The target is the BTB domain of Protein jim lovell from Drosophila melanogaster.

Target sequence: VDVTLVCAETSIRAHKMVLSACSPFFQRVFAETPCKHPVIVLKDFRGWVVQAIVDFMYRGEISVPQ

Starting minibinder sequence: SPKLNKYRNAYEVLAHAVRLYLPPDPEDESEEVRKTRRRLRRLRRLLEKGDEKDEKEIRKLIREIASDLGLEVVEITEDGVKFRRKPPN

Predicted structure:
Amino acid sequence: VDVTLVCAETSIRAHKMVLSACSPFFQRVFAETPCKHPVIVLKDFRGWVVQAIVDFMYRGEISVPQ
Amino acid sequence: SPKLNKYRNAYEVLAHAVRLYLPPDPEDESEEVRKTRRRLRRLRRLLEKGDEKDEKEIRKLIREIASDLGLEVVEITEDGVKFRRKPPN
């Protein structure tokens, strides 16, 4: 892993390559932040939702609980 | 309305997905992107109203927004909503 996402109390470790392949938002962030191991603060994101979307980027499926 | 609760979590996922999957720069926003944002706003308004008579329209909007983002709805149940990546072609 080479990036950390911080959403309120949640910390998610991931690979830039996976996030960039799936997300123009992350593509832009990594292009603007040349840090080798960035910490990206995701304001106004809910942690459980971000985790679900990152899981989707890796696995190709999202399950959204009630 | 508690019958609509399963759609509220789906809305949260789709709202986050719009922020992550669509271009962040307004200069890059196509007409297709603007249309998707309008659908998301309409979905939010219907869920805030909470009228169960709107359930068919809510389901339609969820499927349309998901499709705009390259996702398809696998299922919507009392336990939650499941999406997957649309197949290519």

All structures and binding effects described here are computational predictions, not measurements.

## K3A and E12L

What happens when the starting binder receives K3A and E12L, both in its first helix? Predicted affinity increases, and this mutant becomes the incumbent, the design on which later mutants are built and against which they are judged.

Position 3 has no stable contact with the target as either lysine or alanine. E12 forms a salt bridge with target R46 and lies against target W48, while L12 keeps only the tryptophan contact. Leucine may suit that aromatic surface better, but neither mutation is tested alone, and binder N9 and V13 also lose contacts.

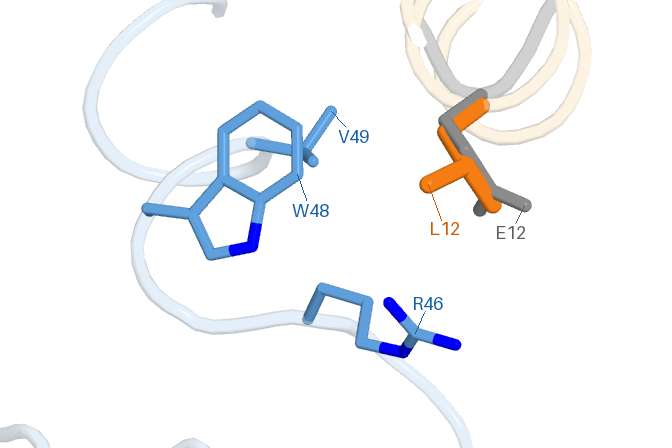
E12L beside target R46, W48 and V49, with the old side chain in gray, the new one in orange and target residues in blue. These views use one predicted model apiece and draw its polar contacts as dashes; the description keeps to bonds found in a majority of the models.

## R19L

How does the helix respond to R19L? The mutation is predicted to be deleterious and is dropped.

Binder R19 rests on target F45 and hydrogen-bonds to the backbone of target K43 and D44. Leucine still reaches F45, but its side chain cannot donate hydrogen bonds, which probably accounts for the loss.

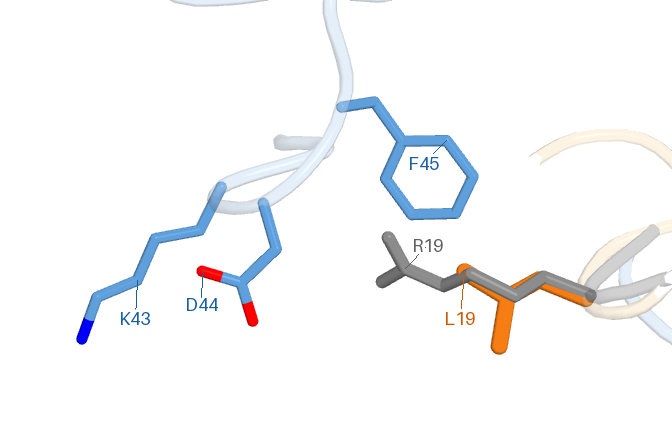
R19L with target K43, D44 and F45.

## L20H

What does L20H do at the next position? Predicted affinity decreases sharply, so leucine stays.

Binder L20 nestles among target F25, F26, F45 and I53, while its backbone hydrogen-bonds to target S23. The mutant has no reliably modelled binding mode, so its contacts cannot be read. A polar imidazole ring is plausibly a poor match for such a hydrophobic pocket.

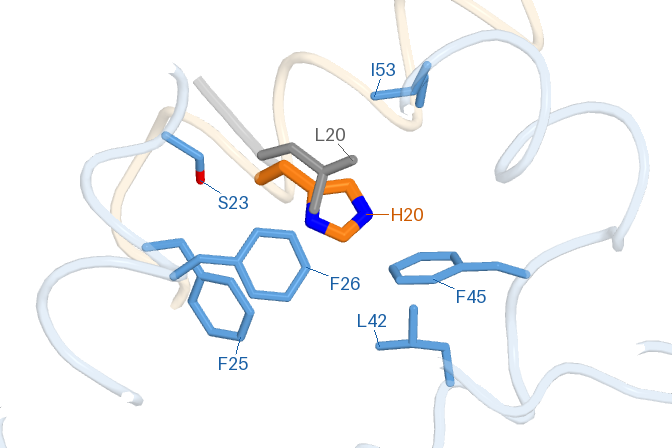
L20H with target S23, F25, F26, L42, F45 and I53.

## L12V and K82L

Suppose L12V in the helix is combined with K82L in the binder's second strand: what follows? The pair is predicted to be strongly deleterious and is discarded.

In the incumbent, L12 touches target W48, and K82 lies along target E61 and S63, forming a salt bridge with E61. Valine has a shorter reach than leucine, and leucine lacks lysine's charge. Either could matter, but the mutant cannot be placed on the target with confidence, and the two effects cannot be separated.

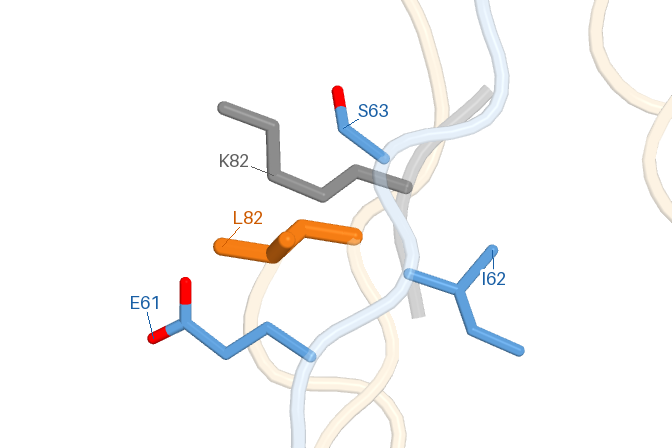
K82L with target E61, I62 and S63.

## P23V and E78Y

What is the effect of two loop mutations, P23V and E78Y? Together they are predicted to be neutral, and neither is kept.

Binder P23 only grazes target P24, and valine grazes both P24 and R28. Position 78 brushes target Q66 whether it is glutamate or tyrosine. Such marginal contacts seem to leave little to gain or lose.

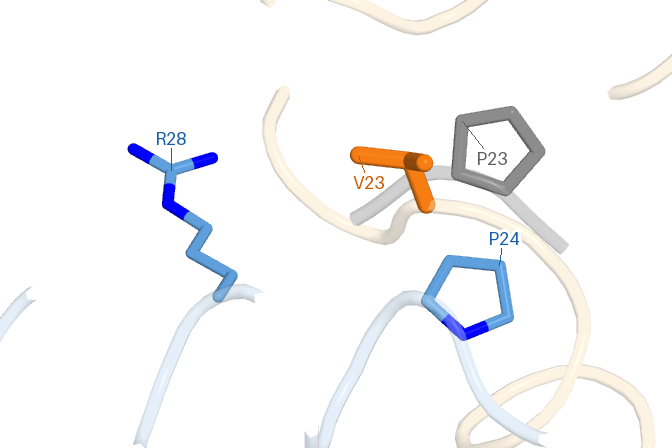
P23V with target P24 and R28.

## V81M

How does V81M, in the second strand, compare with the incumbent? Predicted affinity is about the same, and valine is retained.

Binder residue 81 pairs with target V64 through a backbone-to-backbone hydrogen bond, which methionine makes just as valine does. A few contacts appear elsewhere, including one between binder V13 and target W48, without a clear net effect.

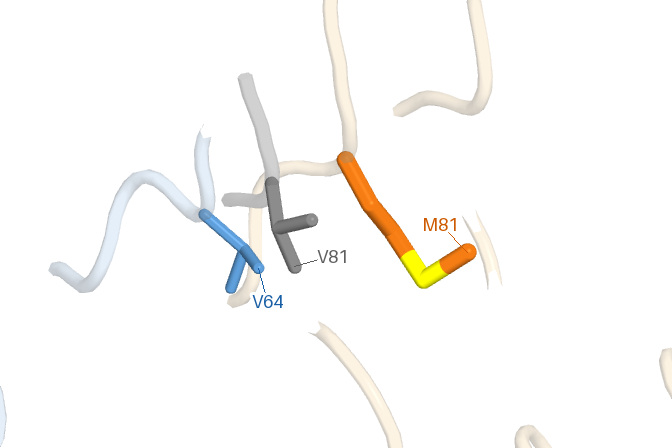
V81M with target V64.

## D25E

What comes of lengthening an acidic loop residue with D25E? This mutation is predicted to be neutral and is not adopted.

Binder D25 is only just in touch with target R28, and E25 has no consistent target contact. Although opposite charges lie near each other here, neither acid forms a salt bridge with the arginine.

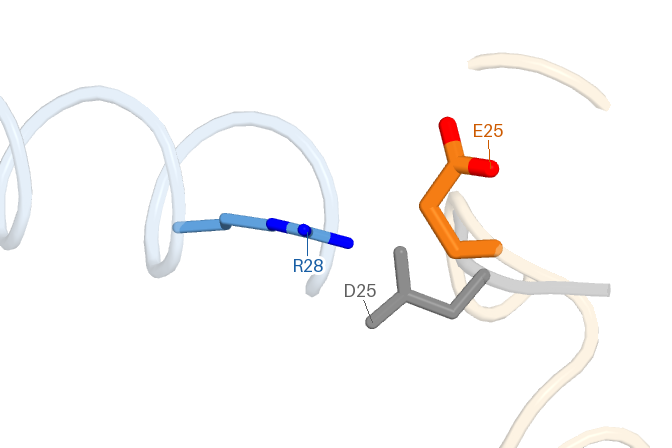
D25E near target R28.

## F83H

What if F83H exchanges one aromatic ring for another in the second strand? Predicted affinity decreases, and the incumbent stands.

Binder F83 meets target I62 in two ways, through backbone hydrogen bonding and side-chain packing. Histidine preserves the hydrogen bonding but loses the packing, suggesting that its smaller, more polar ring covers isoleucine poorly. New contacts from binder N9 and E78 to target P65 and Q66 do not make up the difference.

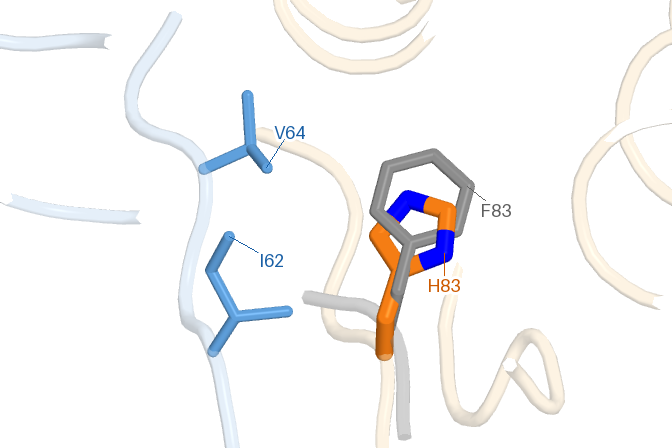
F83H with target I62 and V64.

## V81I

How does the binder fare with V81I? Predicted affinity hardly moves, so the mutation is left behind.

Isoleucine maintains the backbone bond to target V64. The binder's N-terminal residues pick up contacts with target Q66, while binder H16 stops packing against target R46. As with methionine, a larger hydrophobic side chain at 81 brings no evident advantage.

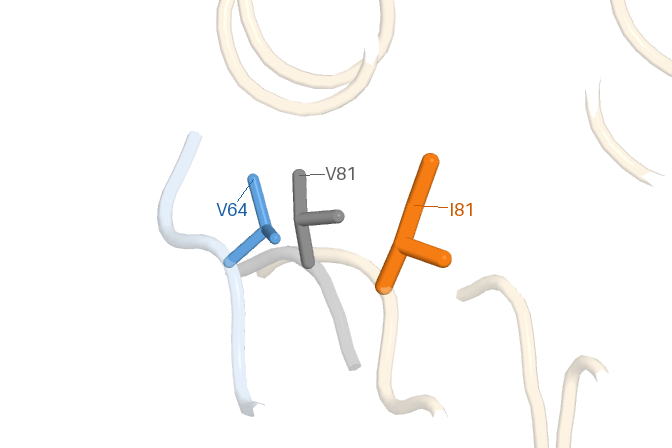
V81I with target V64.

## A17S and L20N

What results from A17S and L20N together in the helix? The combination is predicted to be deleterious and is set aside.

Residue 17 skims target I53 both before and after. N20 keeps the backbone bond to target S23, but touches target P24 in place of F25, F26, F45 and I53. Binder H16 and R19 also lose hydrogen bonds to the backbone of target R46 and D44. Vacating the hydrophobic pocket is the likeliest cause, in line with L20H, although a contribution from A17S cannot be excluded.

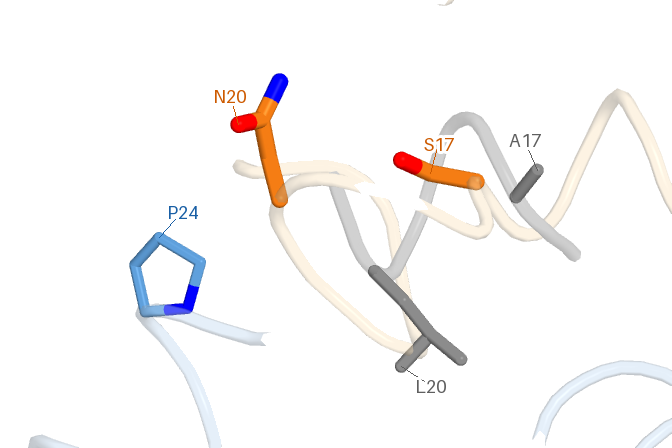
L20N and A17S with target P24, the old binder overlaid on the new pose.

## F83Q

What does F83Q do to the second strand? Predicted affinity decreases steeply, and phenylalanine remains.

No dependable pose emerges for this mutant. Glutamine could in principle make the same backbone bond to target I62, but its flexible, polar side chain is probably a poor substitute for the ring that covers that isoleucine.

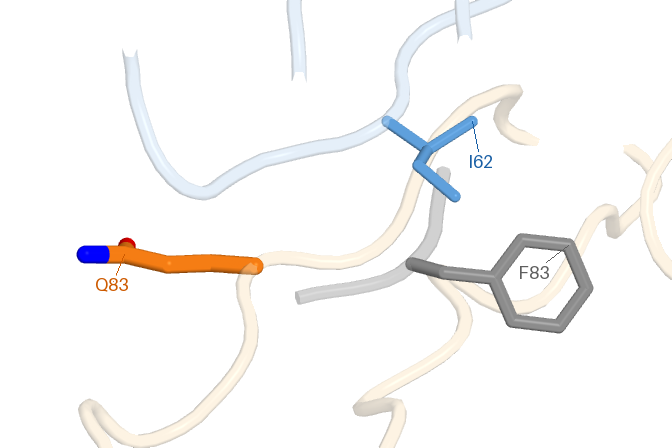
F83Q with target I62, the mutant overlaid on the earlier design's pose.

## F83S

And what of a much smaller side chain, with F83S? It is predicted to be highly deleterious and is not carried forward.

Again, the binding mode is uncertain. Serine offers almost no nonpolar surface to target I62. Taken together, the mutants suggest that position 83 needs hydrophobic bulk, with histidine's ring perhaps standing in partly where glutamine and serine cannot.

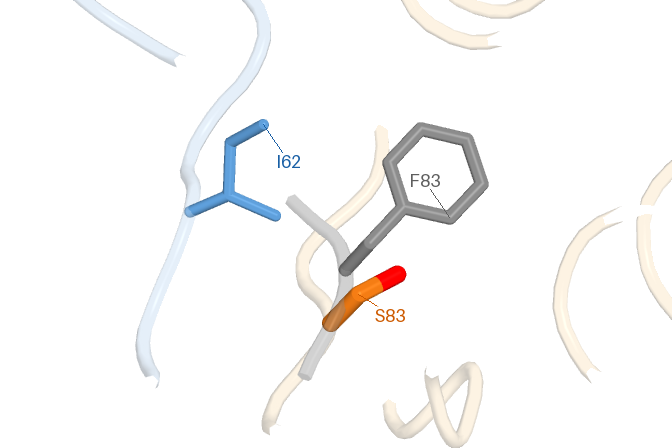
F83S with target I62.

## Y21F

What happens when Y21F removes a hydroxyl group from the helix? Predicted affinity increases substantially, and the mutant becomes the incumbent, carrying K3A, E12L and Y21F.

Binder Y21 lies against target C22, F56 and M57, whereas F21 contacts I53 and F56. The tyrosine hydroxyl has no hydrogen-bond partner on the target. Removing it may spare the cost of burying a polar group and let the ring settle toward I53, which also lines the pocket for binder L20.

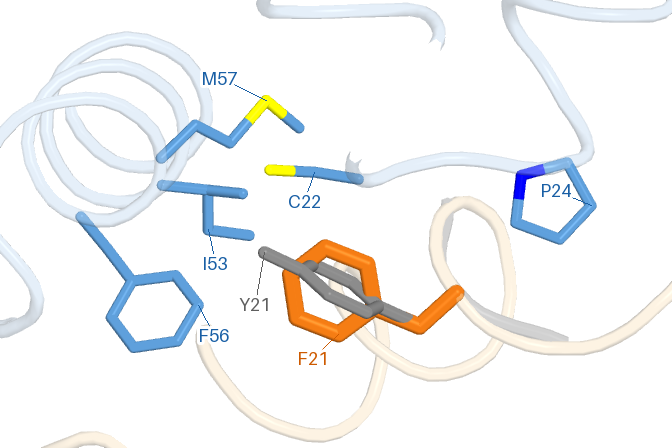
Y21F with target C22, P24, I53, F56 and M57.

## K82R

How does K82R affect this incumbent? It is predicted to be neutral, and lysine is kept.

In the current model, binder K82 touches target S63 without bridging to target E61. Arginine keeps the S63 contact and makes that salt bridge, and binder R19 gains a hydrogen bond to the backbone of target K43. These additions bring no clear predicted benefit, possibly because polar contacts compete with water.

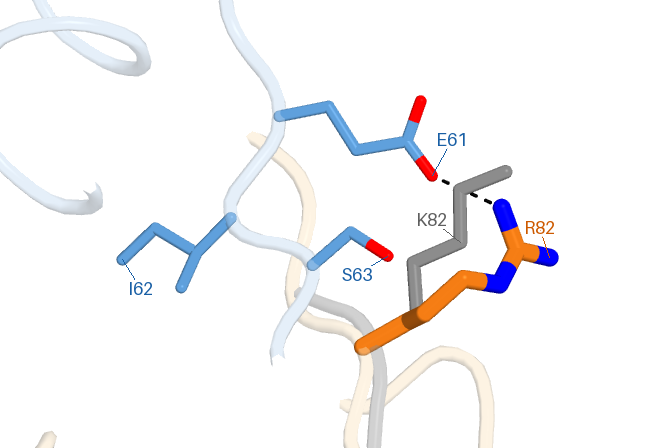
K82R with target E61, I62 and S63.

## V81K

What follows when V81K adds a charge to the second strand? Predicted affinity decreases, leaving the incumbent in place.

The backbone bond to target V64 survives, and binder V13 and F83 even gain contacts with target W48 and V64, so the contacts do not explain the result. Since methionine and isoleucine are tolerated in the previous incumbent, the position may simply prefer a nonpolar side chain.

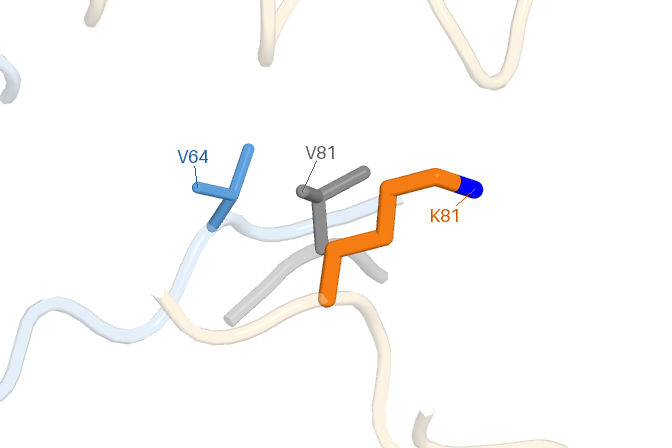
V81K with target V64.

## L71M

What is the effect of L71M in the binder's first strand? The mutation is predicted to be strongly beneficial, and the mutant takes over as the incumbent.

Both leucine and methionine rest on target F56. Methionine is unbranched and flexible, and its polarizable sulfur often sits well against aromatic rings, so it may fit more closely. Elsewhere, binder V13 trades target I62 for W48, F83 reaches target V64, and N5 meets target Q66. The V13–W48 and F83–V64 contacts also appear with V81K, so they are unlikely to explain the gain by themselves.

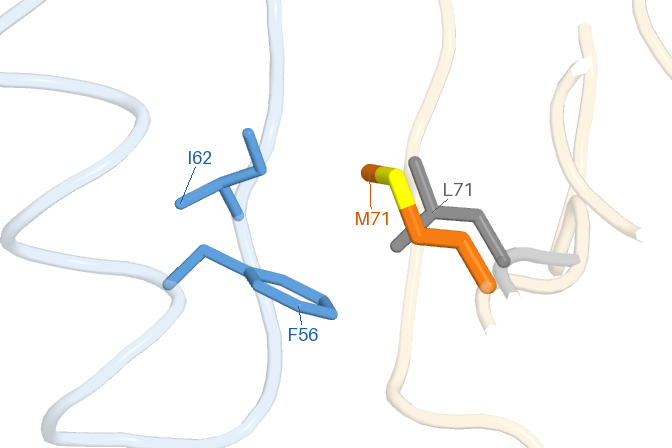
L71M with target F56 and I62.

## What the predictions favor

The best design overall carries K3A, E12L, Y21F and L71M. Its predicted affinity is far higher than that of the starting binder, and its interface is modelled with confidence.

Final sequence: SPALNKYRNAYLVLAHAVRLFLPPDPEDESEEVRKTRRRLRRLRRLLEKGDEKDEKEIRKLIREIASDLGMEVVEITEDGVKFRRKPPN

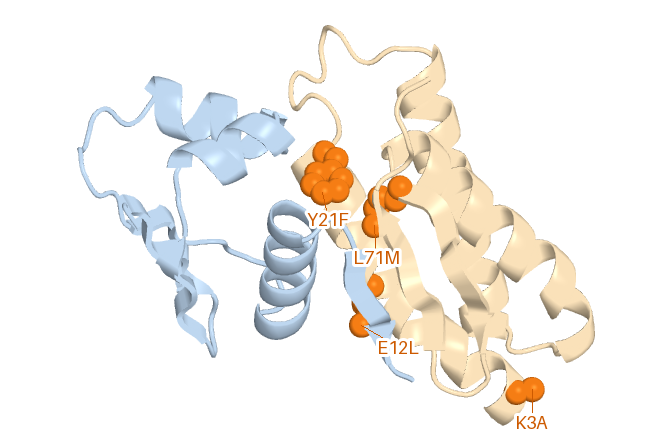
The final complex, with the target in pale blue, the binder in pale orange and side chains that differ from the start as orange spheres.

Above all, the predictions favor well-fitted hydrophobic side chains. Binder position 20 suits leucine, in the pocket formed by target F25, F26, F45 and I53. Position 21 prefers phenylalanine to tyrosine against target I53, F56 and M57, and position 71 prefers methionine to leucine on F56. Position 83 suits phenylalanine over target I62 and V64.

Polar contacts border this core. Arginine at binder position 19 is favored, apparently for its hydrogen bonds to the backbone of target K43 and D44. Binder H16 bonds to the backbone of target R46, and binder residues 79, 81, 83 and 85 pair backbone to backbone with target Q66, V64, I62 and G60. H16, D79 and R85 are never varied, so their side-chain preferences remain unknown.

Position 81 accepts valine, isoleucine or methionine, position 82 accepts lysine or arginine, and the mutations tried at loop positions 23, 25 and 78 make little predicted difference. The predictions argue against polar residues at 20 and 83, leucine at 19, lysine at 81, and the combination of L12V with K82L.